Substitutions in a minibinder against a TIGR04076 family protein

The target was a TIGR04076 family protein, with this sequence: MGKINYSIEIEIFKGSGCDHHRIGEKFNYPEDIGKICPWLLDSINSMVRVLQFGGILPWKYQNTEYEKELNTDGTTTEFVRCPDPTNSGIVAKIMRRKLAEPKEVCWS

The 64-residue binder started as: SYDFRDVMREILRELKKIKGLSQEDKASSIFLIGMKLRKKYGMSQFDFNVIFEIMFYIVFEIWN

In silico complex, binder last:
Amino acid sequence: MGKINYSIEIEIFKGSGCDHHRIGEKFNYPEDIGKICPWLLDSINSMVRVLQFGGILPWKYQNTEYEKELNTDGTTTEFVRCPDPTNSGIVAKIMRRKLAEPKEVCWS
Amino acid sequence: SYDFRDVMREILRELKKIKGLSQEDKASSIFLIGMKLRKKYGMSQFDFNVIFEIMFYIVFEIWN
């Protein structure tokens, strides 16, 4: 039985004019999935799986506002743009936080 | 277009290479395998998300 060691928070970091979201909104994954734009969810799914299981994505984005945070407690960040090609497209910040107890995975 | 059977055979070959890694390194490696396969086969985001979930399921549910 696979177990996840981290919770996931998604924050709307950039993007004015989006019909679904406003800058500063925060969501818990998977509890708040129904509140998140499906287009955005499509672009974050693989990253969330890596992060939930304690993996690290390969990009560091050094010297940018998206520079990866990686703390000794395992907290780390990733940024992803939604697929909307217009100026209404958003950038989401994904942050993981270590769970007190591992959780069972919900497979789709 | 591509043959899903070829993709699944390749997935199993790649995943066998990482069986001895820690959970964390397995998760990171699956992402790199997925990116390689997506590029090789020209996968849509939808197909990529499907195979990505399958890879995690094989490694962490079936083989674990």
């Amino acid at each position: 039985m696979g177990k996840i060691n981290y919770s996931i928070e998604i924050e709307i970091f950039k993007g004015s004019g989006c019909d679904h979201h406003r800058i500063g909104e925060k969501f818990n994954y998977p509890e708040d999935i129904g509140k998140i734009c499906p287009w955005l969810l499509d672009s974050i799914n693989s990253m969330v799986r890596v992060l939930q299981f304690g993996g690290i994505l390969p990009w560091k984005y050094q010297n940018t506002e998206y520079e990866k945070e990686l703390n000794t407690d395992g907290t780390t960040t990733e940024f992803v743009r939604c697929p909307d090609p217009t100026n209404s497209g958003i950038v989401a910040k994904i942050m993981r936080r270590k769970l007190a107890e591992p959780k069972e995975v919900c497979w789709s | 277009s591509y043959d899903f059977r070829d993709v699944m055979r390749e997935i199993l070959r790649e995943l066998k290479k990482i069986k001895g890694l820690s959970q964390e390194d397995k998760a990171s490696s699956i992402f790199l395998i997925g990116m390689k396969l997506r590029k090789k086969y020209g996968m849509s985001q939808f197909d990529f998300n499907v195979i990505f979930e399958i890879m995690f399921y094989i490694v962490f549910e079936i083989w674990n």

All structures and outcomes here are computer predictions, based on a model's assessment of the interface rather than on measured binding.

The first round combined Y2F, E61Y and I62K, and the modelled interface improved. Only binder position 61 touched the target: the tyrosine lay against M1 and W107 as the glutamate had, though without its hydrogen bond to W107. An aromatic ring may suit those greasy neighbours better than a carboxylate, but its effect was not isolated. All three substitutions entered the baseline.

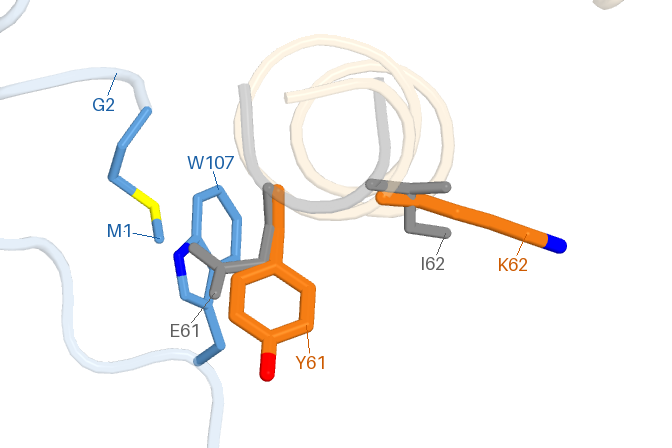
E61Y and I62K near target M1, G2 and W107, with old side chains in gray, new ones in orange and target residues in blue. Throughout, dashed lines are the polar contacts of just the one model drawn; the discussion ignores those that don't recur across predictions.

Next came E24R and E53H, which ranked far worse. In the baseline, E24 rested against target G54, while E53 formed a salt bridge with target R49 and a hydrogen bond to target N45. The variant could not be placed reliably. Removing both acids, including the arginine's partner, plausibly upset the electrostatics, and the pair was dropped.

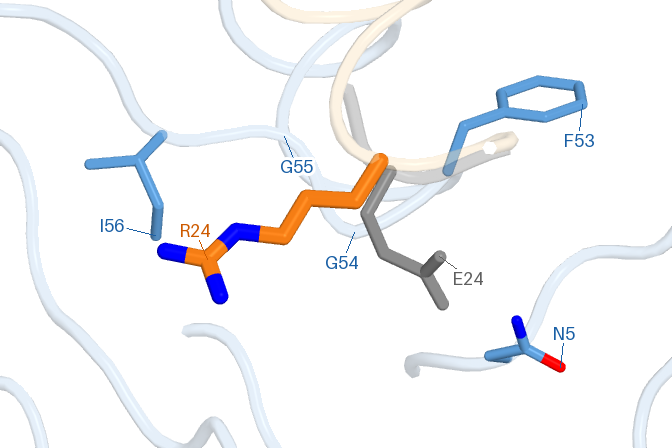
E24R beside target N5, F53, G54, G55 and I56.

With F46Q and F52I, the design scored above the baseline. Binder position 46, previously out of contact, now hydrogen-bonded to target D42. Isoleucine at 52 reached only target S46, where phenylalanine had also covered R49 and V50, but binder F56 picked up V50 and W107. The new polar contact and this repacking may have outweighed the loss of hydrogen bonds from binder E53 and F60. Both substitutions were kept.

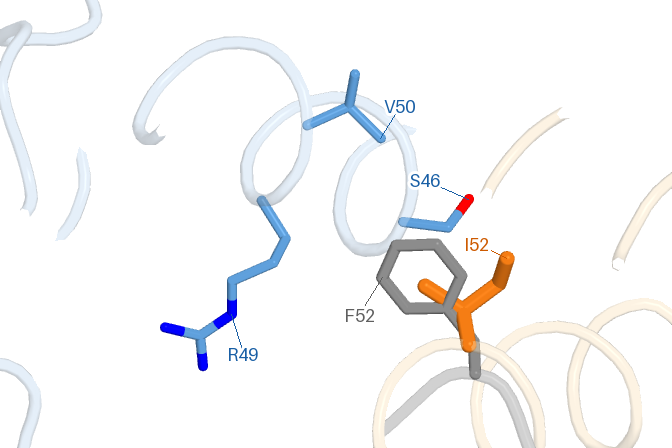
F52I with target S46, R49 and V50.

S28M, F60Y and Y61L together were expected to hurt badly. Binder S28 had hydrogen-bonded to the backbone of target I56, and methionine could only lean against that residue. Y60 retained target F53 and W107 but lost G2, while L61 left W107 and merely grazed M1. Binder Q23 and F31 also shed contacts, suggesting a broadly loosened fit. The baseline stood.

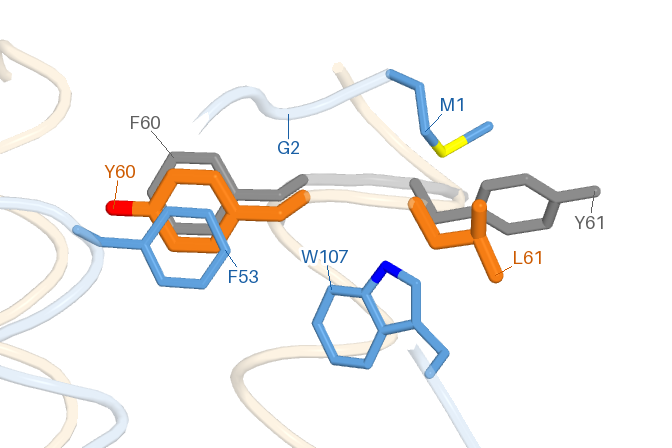
F60Y and Y61L with target M1, G2, F53 and W107.

A round of D3S, E14D and V50I left the ranking essentially unchanged. None of these binder positions engaged the target consistently before or after, which fits the flat result. They were not carried forward.

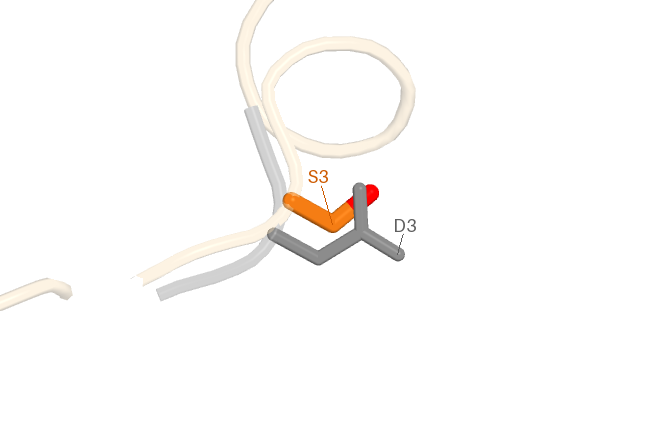
D3S, with no target residue close enough to be drawn.

When A27W was paired with F31S, the modelled interface deteriorated sharply. Binder A27 had sat against target V50, and F31 had covered a largely hydrophobic patch made of S46, M47, V50, L57, P58 and W59. No dependable arrangement emerged for the variant. Serine would leave that patch bare and tryptophan could crowd the space beside V50, so either might be responsible. Neither was retained.

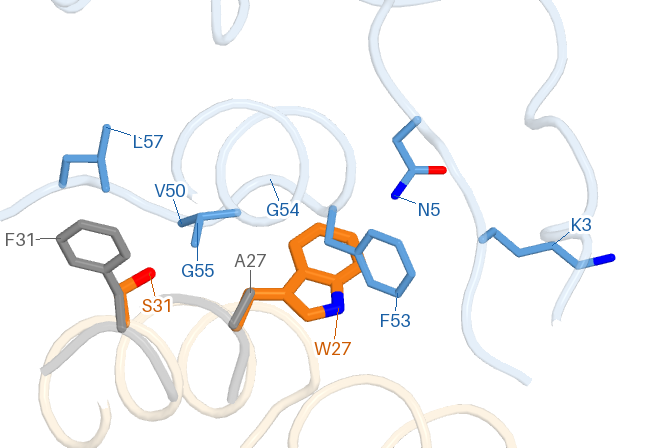
F31S and A27W, laid onto the earlier design's pose, with target K3, N5, V50, F53, G54, G55 and L57.

R38K with E53D scored about level with the baseline. Binder position 38 stayed clear of the target, and aspartate at 53 preserved the salt bridge to target R49. The shorter acid apparently reached well enough, but the baseline was left as it was.

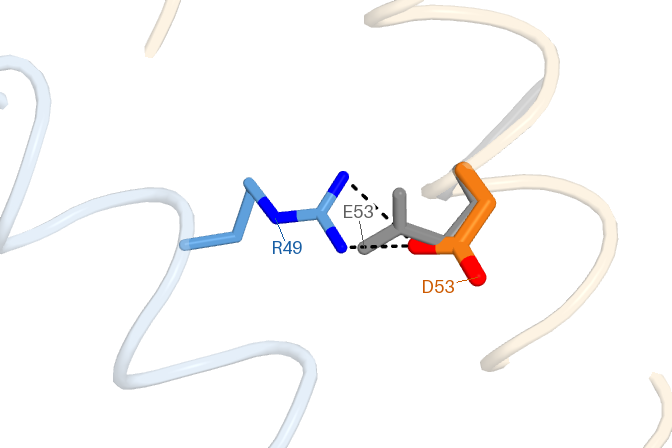
E53D and target R49.

The next set, F48L, I52V and F56Y, ranked far below the baseline. L48 lost the phenylalanine's contact with target S46, although V52 still touched that serine. Y56 stayed against target R49 and F53, lost W107, and exchanged packing against V50 for a hydrogen bond to its backbone. Binder A27 and F31 lost contacts too. The added hydrogen bond seemed poor compensation for thinner packing, and the set was discarded.

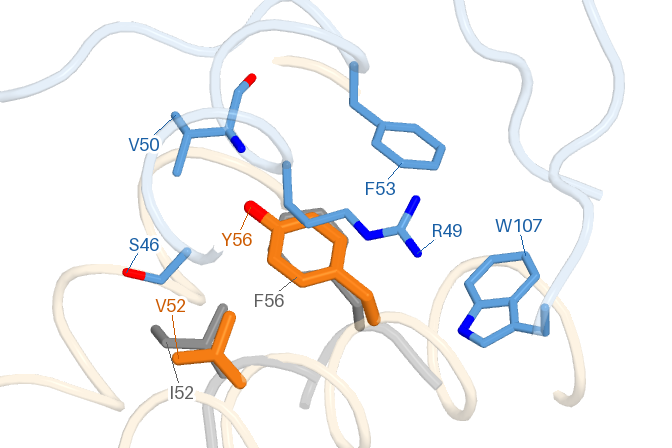
F56Y and I52V with target S46, R49, V50, F53 and W107.

Q23S, F56E and F60L were predicted to hurt a great deal. All three original side chains had touched target F53. Q23 had also hydrogen-bonded to the backbone of K3 and F53, and both phenylalanines had reached W107. The model found no convincing placement for the variant, probably because it shortened the glutamine, removed the rings and put a charge against a hydrophobic surface. Nothing was kept.

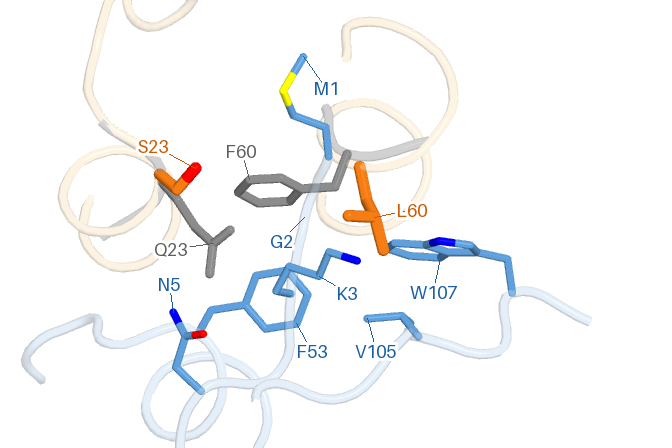
Q23S and F60L, laid onto the earlier design's pose, with target M1, G2, K3, N5, F53, V105 and W107.

Then S28L, F48W and Y61K were tried, and the design scored far lower. Leucine at 28 touched target L57 but gave up the hydrogen bond to I56. W48 added a hydrogen bond to target S46, and K61 still lay against W107. Elsewhere, binder F31 and L32 both came off target P58, and Q23 lost its bond to K3. A larger residue at 28 may have pushed the second helix away from the target loop. The baseline was unchanged.

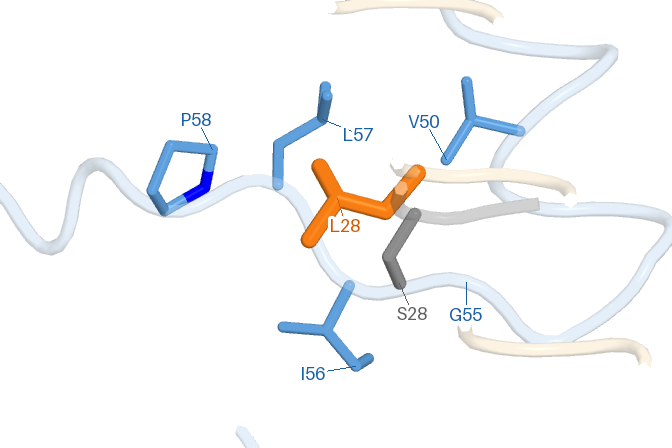
S28L with target V50, G55, I56, L57 and P58.

F31V, I52L and Y57W ranked much worse as well. Valine at 31 held on to target V50, L57 and P58 but no longer reached S46, M47 or W59, suggesting that hydrophobicity without reach was insufficient. L52 kept target S46, W57 only brushed W107, and binder Q45 let go of target D42. These substitutions were set aside.

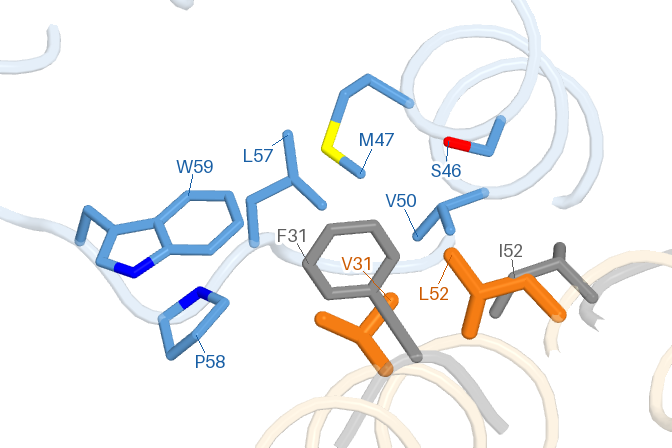
F31V and I52L with target S46, M47, V50, L57, P58 and W59.

The combination of K40E, E53D and W63F was expected to help. Position 40 remained out of contact and D53 kept the salt bridge to target R49. F63 settled against target W107, where the tryptophan had found no lasting partner. Binder Y61 gained target F53 and V105, and F60 recovered its backbone hydrogen bond with G2, although F56 and F60 left W107 and A27 left V50. Since E53D had appeared in a neutral round, the rearranged tail is the more appealing explanation, though unproven. This became the baseline.

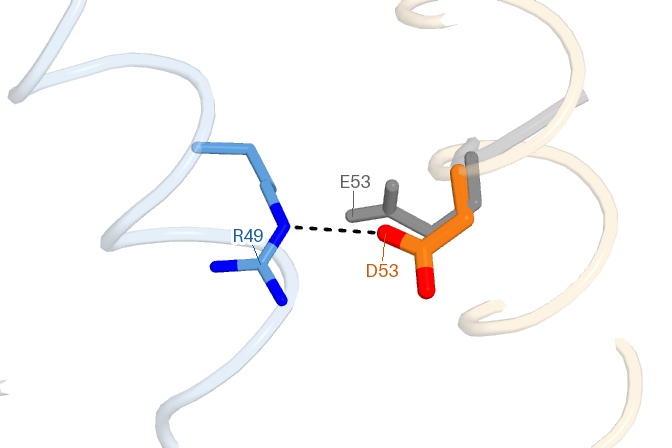
E53D and target R49.

On that background, F48Y and Y61H ranked worse. Y48 kept its contact with target S46 and added a hydrogen bond to it, and binder N49 and D53 picked up target N45. However, H61 touched only W107, whereas tyrosine had spanned target F53, V105, C106 and W107. The smaller, more polar ring probably covered too little of that surface, and Y61 and F48 stayed.

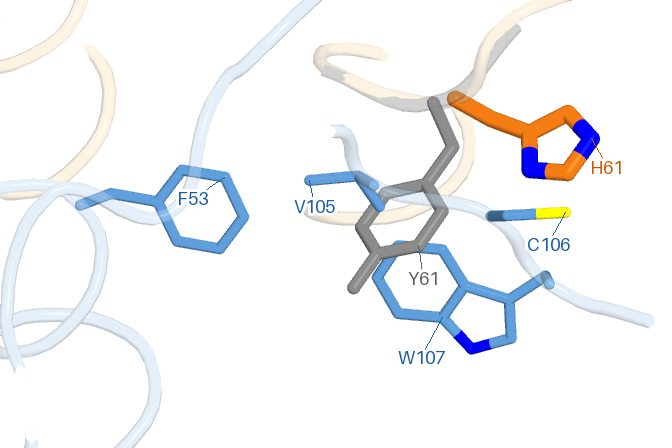
Y61H with target F53, V105, C106 and W107.

With S28M, F48V and F56Y, the modelled interface deteriorated greatly. M28 lost the hydrogen bond to target I56 and made only glancing contacts, V48 fell short of target S46, and Y56 again traded packing against V50 for a bond to its backbone. Binder F31, M35 and Q45 lost their holds on target P58, W59 and D42, respectively. The damage could not be assigned to a single substitution, and none was adopted.

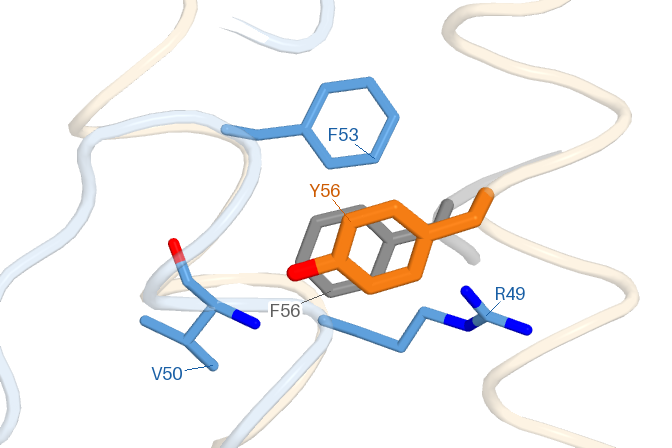
F56Y with target R49, V50 and F53.

Y61V and F63T scored below the baseline. V61 retained target V105 and W107 but lost F53 and C106, while T63 touched M1 instead of W107. Both losses were consistent with a tail that benefits from broad rings around the target's last residues. The aromatic pair was kept.

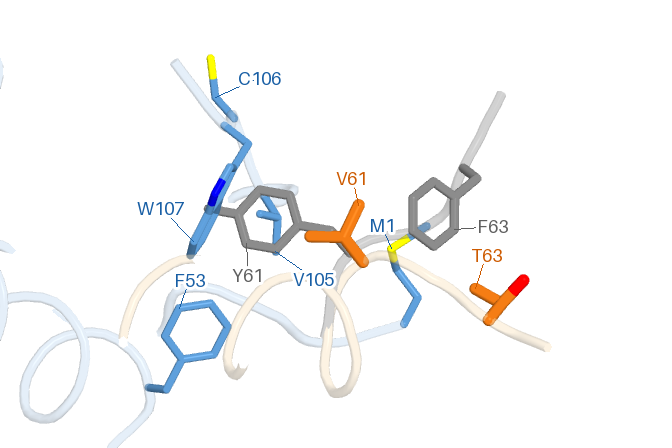
Y61V and F63T with target M1, F53, V105, C106 and W107.

For S28Y, F31W and F60S, the prediction was a steep decline. Y28 lay against target L57 and P58 without the bond to I56. W31 hydrogen-bonded to S46 but lost P58, and S60 lost the backbone bond with G2 and only skimmed its surroundings. Binder M35 and Y61 also lost contacts. Gains at target V50 and N45 apparently did not make up for this, and the baseline held.

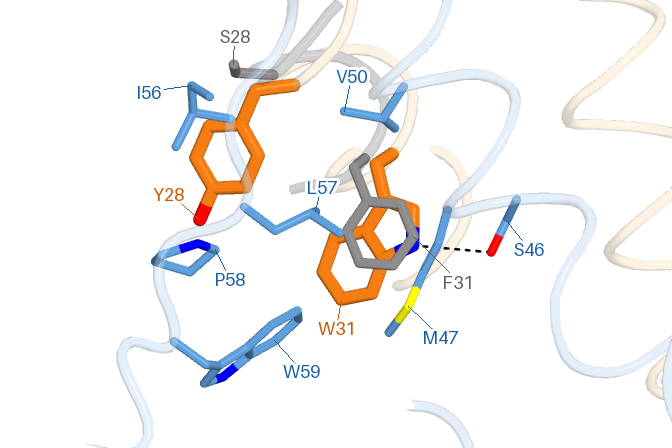
F31W and S28Y with target S46, M47, V50, I56, L57, P58 and W59.

F31R, K62N and F63Y ranked far worse. In the baseline, K62 had by now come to touch target M1 and share a backbone hydrogen bond with W107, against which F63 also rested. The variant's position was too uncertain to read contacts from. An arginine in the hydrophobic patch that F31 had filled is the likeliest cause, though it was not tested alone. All three were rejected.

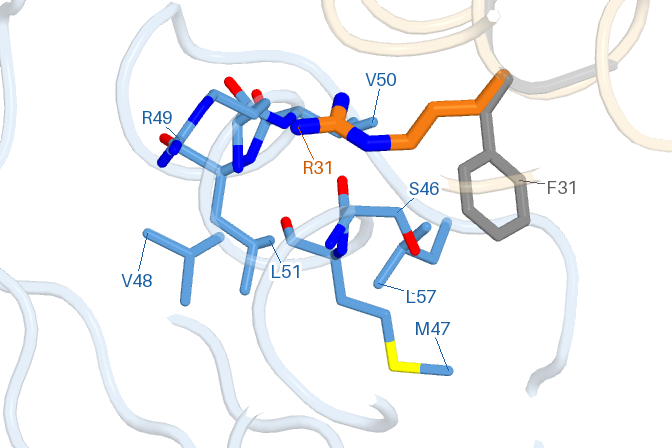
F31R, laid onto the earlier design's pose, with target S46, M47, V48, R49, V50, L51 and L57.

I52L, F56V and F60I were expected to hurt substantially. L52 added contact with target R49, but V56 lost R49 and V50, keeping only F53. I60 retained F53 and the backbone bond with G2 without packing against that glycine, and binder Y61 slipped off F53 and C106. The branched side chains seemed unable to fill the space left by the rings, so the baseline remained.

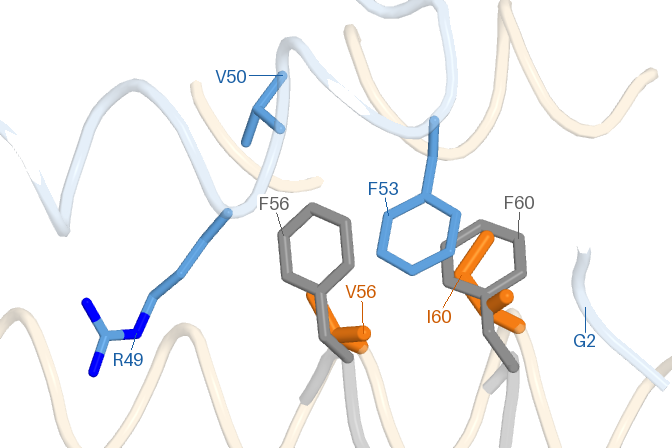
F60I and F56V with target G2, R49, V50 and F53.

The best design overall came from the twelfth round and carried Y2F, K40E, F46Q, F52I, E53D, E61Y, I62K and W63F. It ranked far above the start, with a confidently predicted interface. Its sequence was: SFDFRDVMREILRELKKIKGLSQEDKASSIFLIGMKLRKEYGMSQQDFNVIIDIMFYIVFYKFN

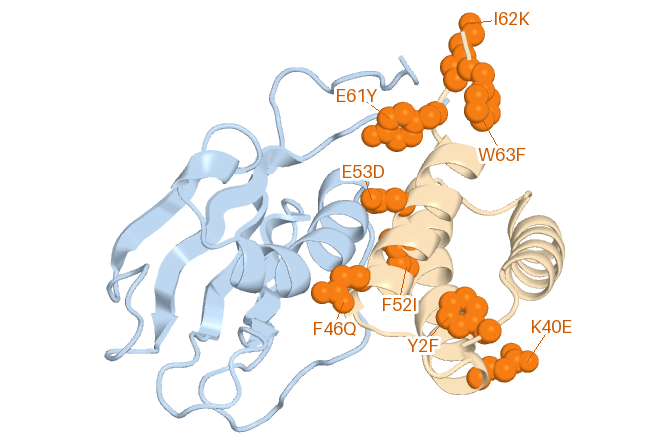
The final complex, with the target in pale blue, the binder in pale orange and side chains that differ from the start as orange spheres.

For this target, the predictions favor an aromatic core with well-placed polar contacts around it, bearing in mind that every substitution was tested in company. Binder F31, flanked by L32 and M35, covered the patch from target V50 to L57, P58 and W59. F56 and F60 lay against target F53, and F48 against S46. Every variant replacing one of these phenylalanines ranked lower, whether the newcomer was smaller, charged or another aromatic. Position 52, by contrast, accepted isoleucine. In the tail, the predictions favor tyrosine at 61 and phenylalanine at 63, which joined Y57 around target W107.

Among the polar positions, they favor a small hydrogen-bonding serine at 28 for the backbone of target I56, glutamine at 23 for the backbone of K3 and F53, and an acid of either length at 53 opposite R49. Binder Q45, Q46 and N49 supplied hydrogen bonds to target D42. The changes to avoid, on these predictions, are bulk at 28 and possibly 27, charge at 31 or 56, removing the acids at 24 and 53 together, and giving up hydrophobic coverage for an extra hydrogen bond.